The target was an RNA ligase domain-containing protein, and the sequence used may represent just one domain of it. The binder was an 85-residue helical minibinder. All structures and changes in binding described here are predictions from a computational model, not experimental observations.

Target sequence: MSIEFISWPKTPRLSGAGMIITEKLDGTNAAVIITEDGNIGAQSRNRLITPEDDNYGFAKWVSENHEALVDDLGPGHHYGEWWGSGIQHGYGLPNGDKRFSLFNTGRWAAKADEFVTPKLDIVPLLSQRQLDTNEIARVVDNLREIGSRAVPGFMKPEGVIVYVPRLKGNFKVLLENNDLPKGLVMTR

Starting binder: MTKAEEKQKAFEILKNYAKKILEESGGKNISDTVKLFLIIAIFDAMEDYPEAQKIVDRSGSILEAVKDLDALQEFIDFFEEKNKQ

Predicted complex (target, then binder):
């Protein structure tokens, strides 16, 4: 029997791939954890946290809003950004004001206006279209021009996150970064 | 410009940005922005010229190709040859 050539798998075609562009909030990663029977917990990026061993008060906020969070989110690990006063540079929020903004706009955008938990929202959804460098540039320029969607009037937003579901990839595009390629011809 | 000329120019611009960032990081990293634009350029190239997929395949994956200046040069060379036709 001769040796057969077996070709390598083809890279999947990205044409028609979607992207989701959200405002990048400058805080700390966090998650609300809700069990099937309604128990609640919190984590930072790297560890479980409690009100007694906390991270910027996130676990305390989760504990204080237990029933509302269960009602709004149900069971699961709900990932987001804990941001605002006292975290990084405060992102335009004063006087101890902190917010939790969920990353998964696909799951939560339709329900976000009905949330009853104080300070709970989604990250601002800026665009949801086919993957397109012109659209990314447009969204970044608009964010620079009008400022944060999360904090109206705050003119130093950090940038955007571009999520490409087909790649399962998140890409940071920062406003203070001038690495958007100039002279690139954007085909339409 | 022709489609091949547009692709070649895009890869030249992106390779220059990638090279700059790799030099500034000591060869360790390319910014997410440049990675994303390279990924888009590679898929645009393969949509118009499916045979260019072999360049990605030699790198093993799209994520490796975007870090590989030799692979990016192969895209440039590929489109330069298309321009001569």
């Amino acid at each position: 029997m001769s040796i057969e050539f077996i070709s390598w798998p083809k890279t999947p075609r990205l044409s028609g791939a979607g992207m989701i562009i959200t405002e990048k909030l400058d805080g700390t990663n966090a998650a609300v954890i809700i069990t099937e029977d309604g128990n609640i917990g919190a984590q930072s990026r790297n560890r479980l946290i409690t009100p007694e061993d906390d991270n910027y008060g996130f676990a305390k906020w989760v504990s204080e809003n237990h029933e509302a969070l269960v009602d709004d989110l149900g069971p699961g690990h709900h990932y987001g950004e804990w941001w605002g006063s006292g975290i990084q540079h405060g992102y335009g929020l004063p006087n101890g004001d902190k917010r939790f903004s969920l990353f998964n706009t696909g799951r939560w955008a339709a329900k976000a206006d009905e949330f009853v938990t104080p300070k709970l929202d989604i990250v601002p959804l800026l665009s949801q279209r086919q993957l397109d460098t012109n659209e990314i540039a447009r969204v970044v320029d608009n964010l620079r021009e009008i400022g944060s969607r999360a904090v109206p009037g705050f003119m130093k937003p950090e940038g955007v996150i571009v999520y490409v579901p087909r790649l399962k990839g998140n890409f940071k595009v920062l406003l203070e970064n001038n690495d958007l390629p100039k002279g690139l011809v954007m085909t339409r | 410009m022709t489609k091949a000329e547009e692709k070649q120019k895009a890869f030249e611009i992106l390779k220059n940005y990638a090279k700059k960032i790799l030099e500034e990081s000591g060869g360790k990293n390319i910014s997410d922005t440049v990675k994303l634009f390279l990924i888009i350029a590679i898929f645009d190239a393969m949509e118009d010229y499916p045979e260019a997929q072999k360049i990605v395949d030699r790198s093993g994956s799209i994520l490796e190709a975007v870090k590989d200046l030799d692979a990016l040069q192969e895209f440039i060379d590929f489109f330069e040859e298309k321009n001569k036709q």

The site centred on a hydrophobic patch formed by the target's L131, I136, V162, L167, F171 and V173, next to a loop running from D179 to L184. In the starting design, the binder's helix 2 lay across the patch and reached the target's T11 to L14 at its far end, while helix 1 rested against the loop. A script chose the substitutions, and each new design was built from, and compared with, the best design so far.

## Design 1

I13K/Y17M/D57Y was predicted to bind worse than the starting design. The binder's I13 had rested on the target's G183, Y17 had covered D179 and P181, and D57 had only grazed P9. No reliable complex was modelled, but adding a charge and removing an aromatic ring may have loosened helix 1 from the loop.

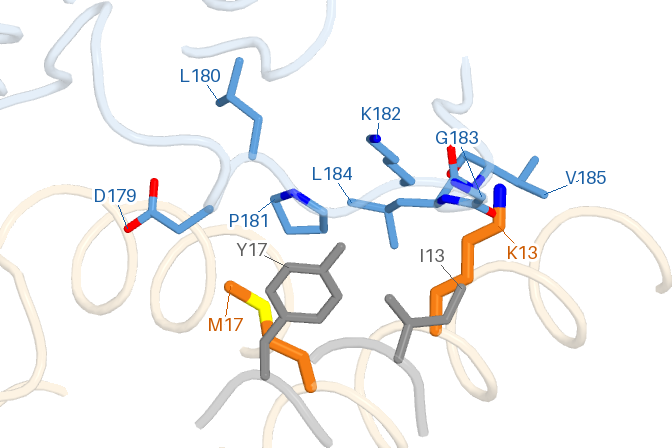
Y17M and I13K laid onto the earlier pose near the target's D179 to V185, with old side chains gray, new ones orange and target residues blue. These views use one predicted model apiece and draw its polar contacts as dashes; the discussion ignores those that don't recur across predictions.

## Design 2

With L36E/F37S/E47D, predicted binding was far weaker, and the binder could not be placed with confidence. Its L36 had sat against the target's I136, V162 and F171, and F37 against T133, I136, L180, P181 and L184. A carboxylate and a small hydroxyl group would probably suit these greasy surfaces poorly. Shortening E47 also put its salt bridge to the target's R13 at risk.

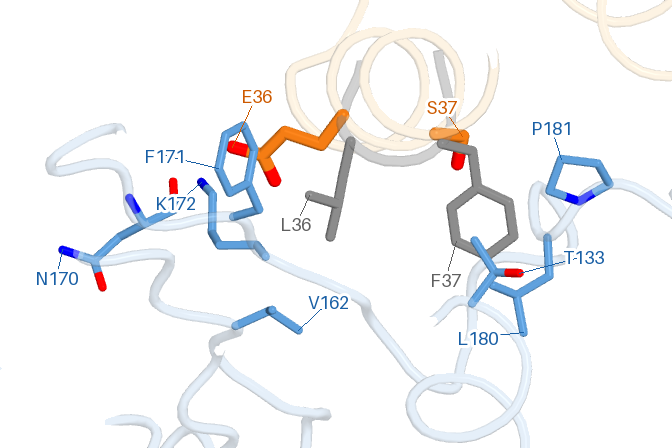
L36E and F37S laid onto the earlier pose, near the target's T133, V162, F171, L180 and P181.

## Design 3

S31N/T33V/F37L scored far below the starting design and gave no dependable pose. The binder's S31 had hydrogen-bonded to the target's D179, and T33 to the backbone of K172. Valine resembles threonine in shape but lacks its hydroxyl, and leucine covers less surface than phenylalanine, so both polar anchoring and packing may have suffered.

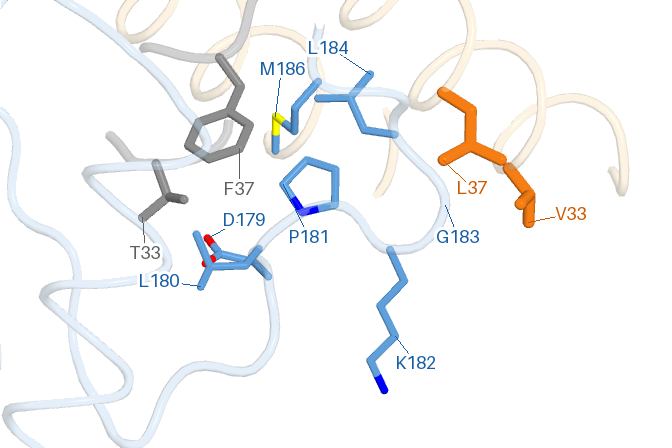
F37L and T33V laid onto the earlier pose, beside the target's D179 to L184.

## Design 4

Predicted binding was weaker for Y17R/V34A/M46P. The binder's Y17 and V34 had both touched the target's D179, and M46 had touched T11. The new pose was too uncertain to interpret, though a proline would be expected to distort helix 2, and the other substitutions removed packing surface near the target's loop.

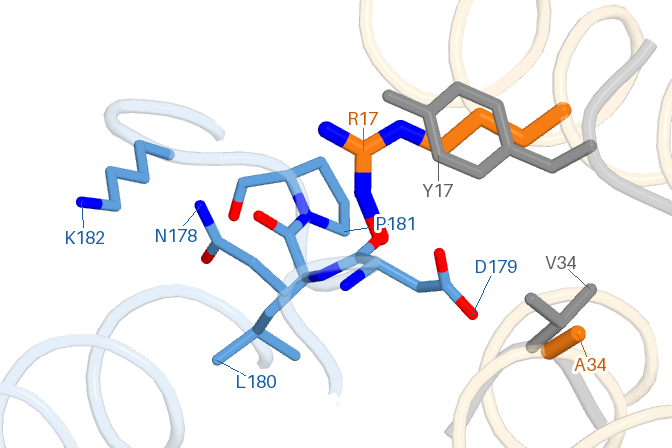
Y17R and V34A beside the target's N178 to K182.

## Design 5

L36T/E47T/Q53N was predicted to bind worse, with no trustworthy placement, so the starting design remained the reference. Threonine offered a smaller, more polar side chain than leucine to the target's I136, V162 and F171, and at binder position 47 it could not keep the salt bridge to R13. Either change could explain the result; the binder's Q53 had only brushed the target's K10 and T11.

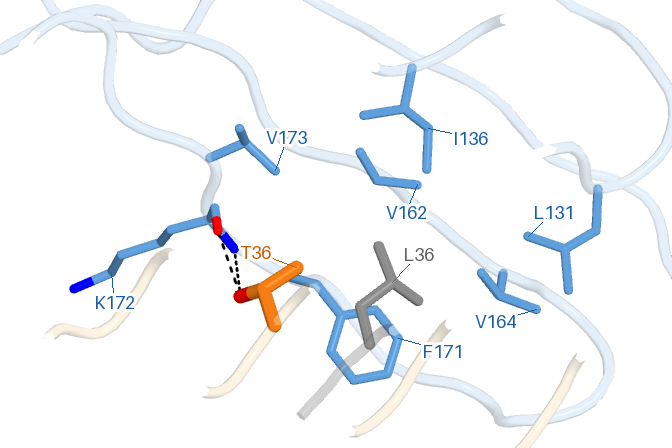
L36T facing the target's I136, V162, V164 and F171.

## Design 6

I13L/D44K/Q53E was predicted to bind better than the starting design. The binder's L13 met the target's L184, where isoleucine had met G183. E53 lay against the target's T11 and formed a salt bridge with R13, while the binder's V56 and D57 also gained contacts with T11. Position 44 made no consistent contact before or after. The added hydrophobic and charged contacts plausibly helped, and all three substitutions were carried forward.

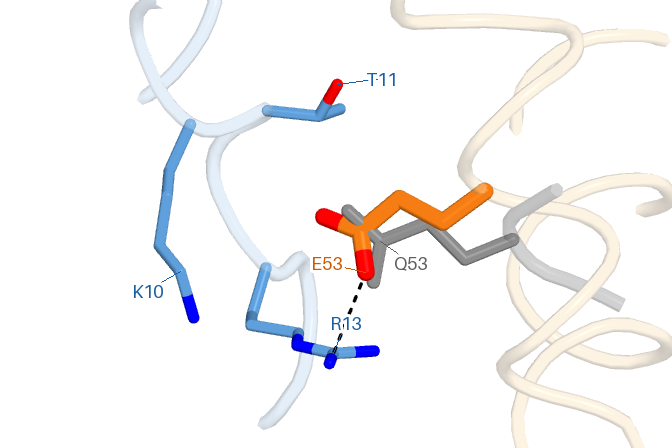
Q53E near the target's K10, T11 and R13.

## Design 7

F37N/E53P/I62V scored below design 6 and yielded no convincing complex. Asparagine put a small polar group where the binder's F37 had met the target's I136, L180 and L184. Proline removed the charge that paired with the target's R13 and may have strained helix 3. The binder's I62 had made only faint contact with the target's L167.

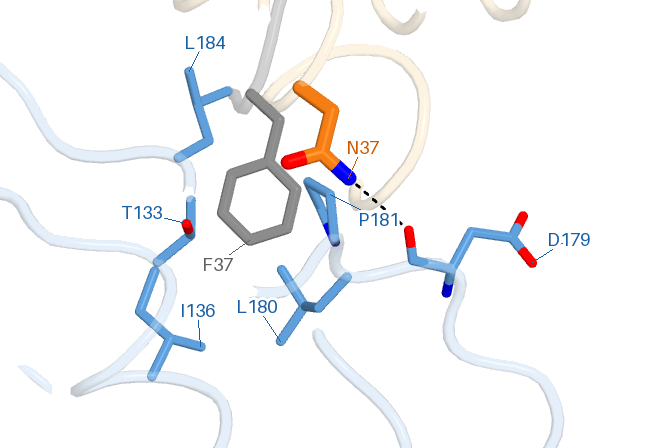
F37N among the target's T133, I136, L180 and L184.

## Design 8

K7Y/L13I/N29E gave stronger predicted binding than design 6 and became the best design so far. The restored I13 still touched the target's L184, Y7 just reached M186, and position 29 stayed free of consistent contacts.

The binder's pose shifted, however. Its E6, A10 and L14 gained contacts with the target's V185, M186 and P181, respectively, while E53 lost its salt bridge and V56 and D57 left T11. Closer engagement of helix 1 apparently outweighed the losses on helix 3, although no single substitution could be credited.

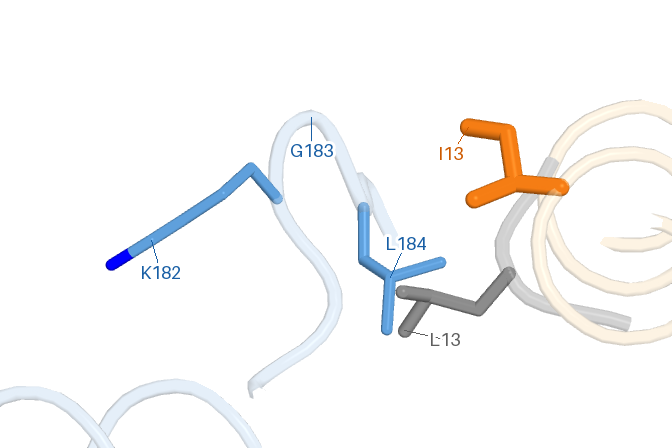
L13I near the target's K182, G183 and L184, with the old binder laid onto the new pose.

## Design 9

L36E/F37M/I39V was predicted to bind far worse than design 8, and its pose was unresolved. Glutamate again placed a charge where the binder faced the target's I136, V162 and F171. Methionine kept position 37 nonpolar but gave up the ring, and valine shortened a side chain that had reached L167 and F171. Together they probably undermined the hydrophobic centre of the interface.

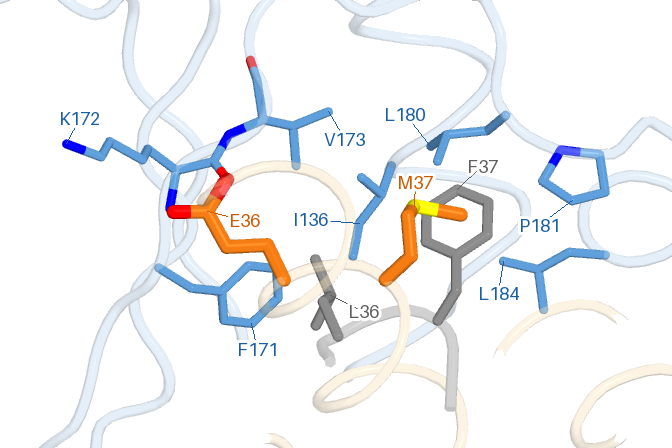
F37M and L36E near the target's I136, F171, L180 and L184.

## Design 10

For E6I/D32N/F37I, predicted binding was much weaker, and no reliable pose emerged. The binder's E6 had hydrogen-bonded to the target's T187, including its backbone, which an isoleucine side chain cannot do. D32 had lain against F171 and K172 and bonded to the K172 backbone. Neutralising it beside that lysine may have hurt, as may losing the ring at position 37.

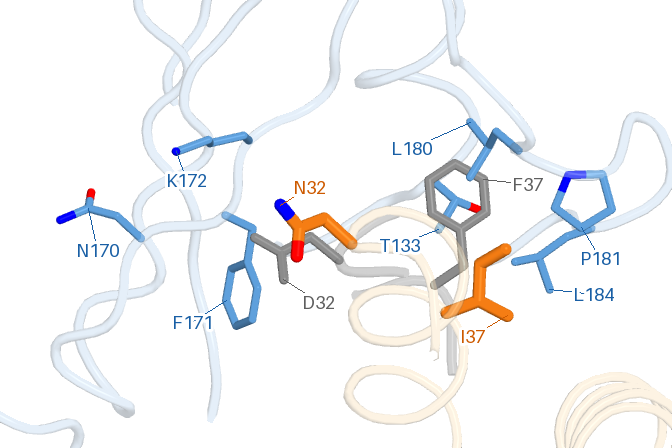
F37I and D32N near the target's T133, F171, K172 and L180.

## Design 11

E29N/M46L/K84A scored far below design 8. None of these binder positions touched the target consistently before or after, and the binder's E53 even regained its salt bridge with the target's R13. The contacts did not explain the drop.

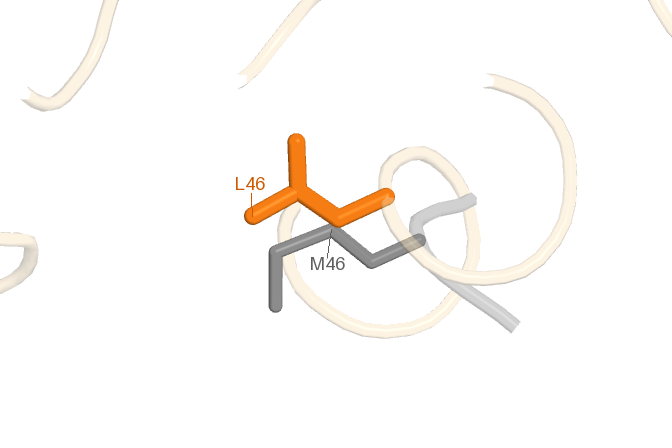
M46L, with no target residue close enough to be drawn.

## Design 12

I13A/D32A/A41Q was predicted to bind much worse. At binder position 32, alanine lost the hydrogen bond to the target's K172 backbone and only skimmed F171 and K172. A13 still touched L184 and Q41 still touched M186, but the binder's A10 lost M186, and F37 exchanged L184 for M186. The lost polar anchor and the rearranged packing were both plausible causes.

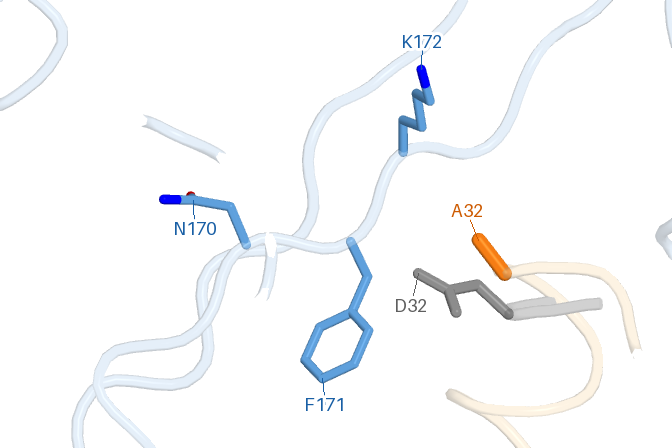
D32A beside the target's N170, F171 and K172.

## Design 13

Predicted binding was far weaker with M1F/L14S/L63F. The binder's L14 had lain against the target's P181 and L184, whereas serine hardly reached L184. Elsewhere on helix 1, E6 lost V185, A10 lost M186, and I13 moved from L184 to P181. F1 made no lasting contact. F63 gained the target's L167 and E53 paired with R13, but these gains apparently could not offset the looser helix 1.

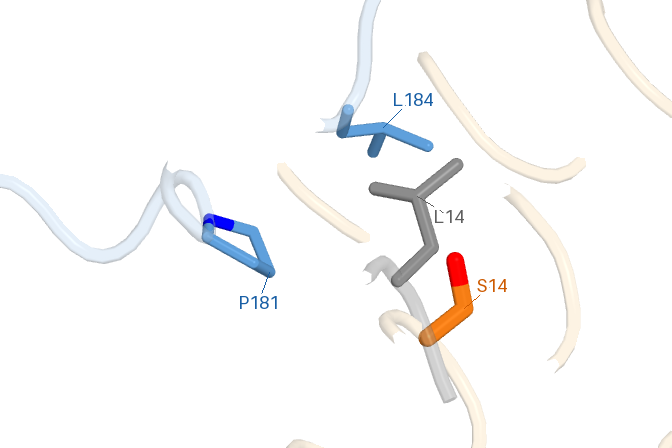
L14S next to the target's P181 and L184.

## Design 14

I13L/L36I/E53Q was predicted to bind far better than design 8, and all three substitutions were kept. The binder's I36 touched the same target residues as leucine had: I136, V162 and F171. L13 rested on G183 rather than L184, and position 53 stayed clear of the target. The binder's K35 gained contact with F171 and K44 with M186, while E6 lost V185. Helix 2 may have seated more snugly, but these modest changes did not fully explain so large a gain.

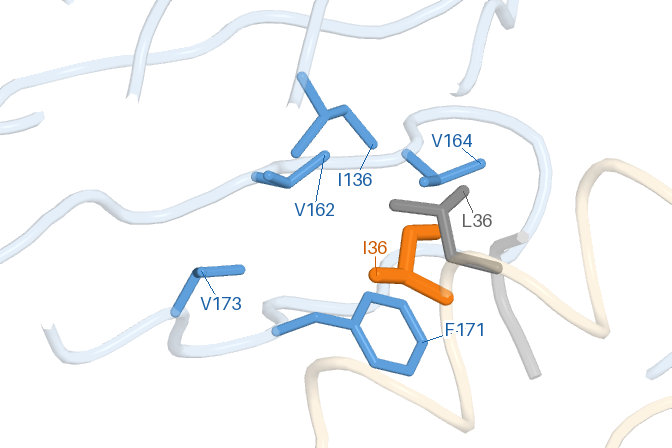
L36I facing the target's I136, V162, V164, F171 and V173.

## Design 15

E6R/Y17E/F37Y scored far below design 14. The binder's R6 still touched the target's T187 but lost the hydrogen bonds, and E17 kept neither tyrosine's contact with P181 nor its bond to the K182 backbone. Y37 gained a hydrogen bond to the T133 backbone but lost P181. The binder's L13 also left G183, and T33 lost V173 and its bond to D179, suggesting a broadly weakened hold on the loop.

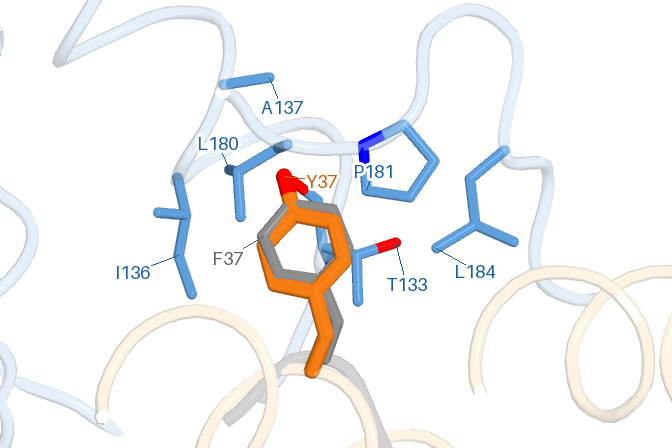
F37Y among the target's T133, I136, L180, P181 and L184.

## Design 16

E6I/L13Y/I62V was predicted to bind far worse than design 14, and its placement was uncertain. Isoleucine again removed the binder's polar group facing the target's T187. Tyrosine may have been too bulky where leucine lay against G183, and valine shortened the side chain that had touched L167.

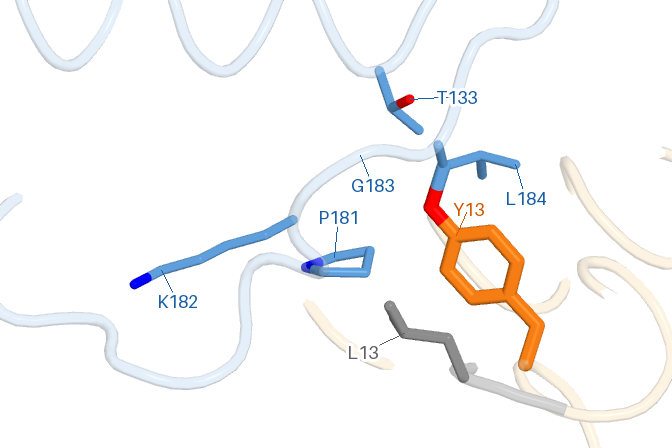
L13Y beside the target's P181 to L184.

## Design 17

With E6D/A10Q/Y17F, predicted binding was much weaker. The binder's D6 kept the charge but lost the target's T187, probably because it was too short. Q10 touched L184 instead of M186. F17 lay against D179, L180 and P181 but, lacking tyrosine's hydroxyl, made no bond to the K182 backbone. On helix 2, F43 lost the target's R166 and K44 lost its bond to the L131 backbone, although E47 gained a salt bridge with R13.

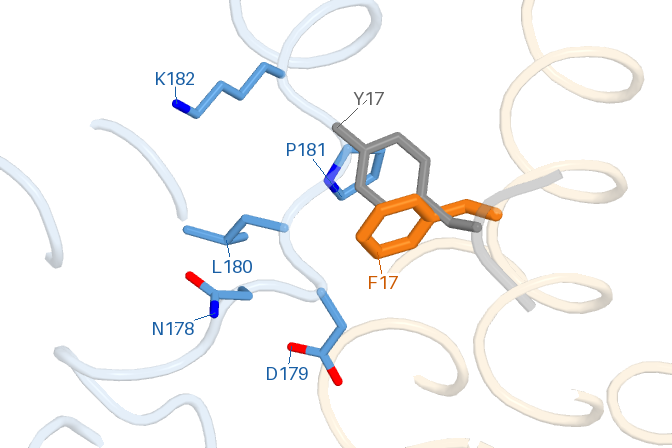
Y17F beside the target's N178 to K182.

## What the predictions favored

Design 14 was the best overall, with a confidently modelled interface and far stronger predicted binding than the starting design. Its net substitutions were K7Y/I13L/N29E/L36I/D44K.

Final binder: MTKAEEYQKAFELLKNYAKKILEESGGKEISDTVKIFLIIAIFKAMEDYPEAQKIVDRSGSILEAVKDLDALQEFIDFFEEKNKQ

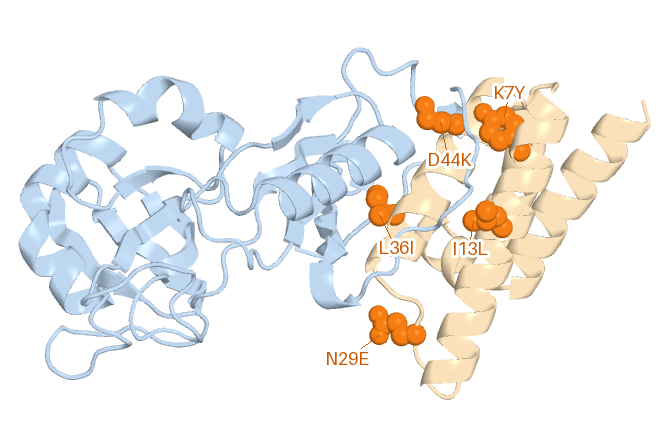
The final complex, with the target pale blue, the binder pale orange and side chains that differ from the start as orange spheres.

Because substitutions always came in groups, preferences at single positions remain inferences. The predictions favored a hydrophobic face on binder helix 2: isoleucine or leucine at 36 against the target's I136, V162 and F171, and phenylalanine at 37 between I136 and the L180 to L184 stretch, flanked by I39, I40 and F43. Every design that replaced F37 or made position 36 polar scored lower.

Polar anchors bordered that face. The binder's S31 and T33 bonded to the target's D179, and D32 to the K172 backbone. At the other end, K44 bonded to the backbones of L131 and R188, and D48 formed a salt bridge with R188.

On helix 1, the predictions favored a full-length glutamate at 6 for the target's T187, a small alanine at 10 against M186, leucine or isoleucine at 13, leucine at 14 against P181 and L184, and a tyrosine at 17 able to both cover P181 and bond to the K182 backbone. They argued against burying charge in the hydrophobic patch, putting proline in the helices, or giving up contact with the target's D179 to R188 loop for a salt bridge to its R13.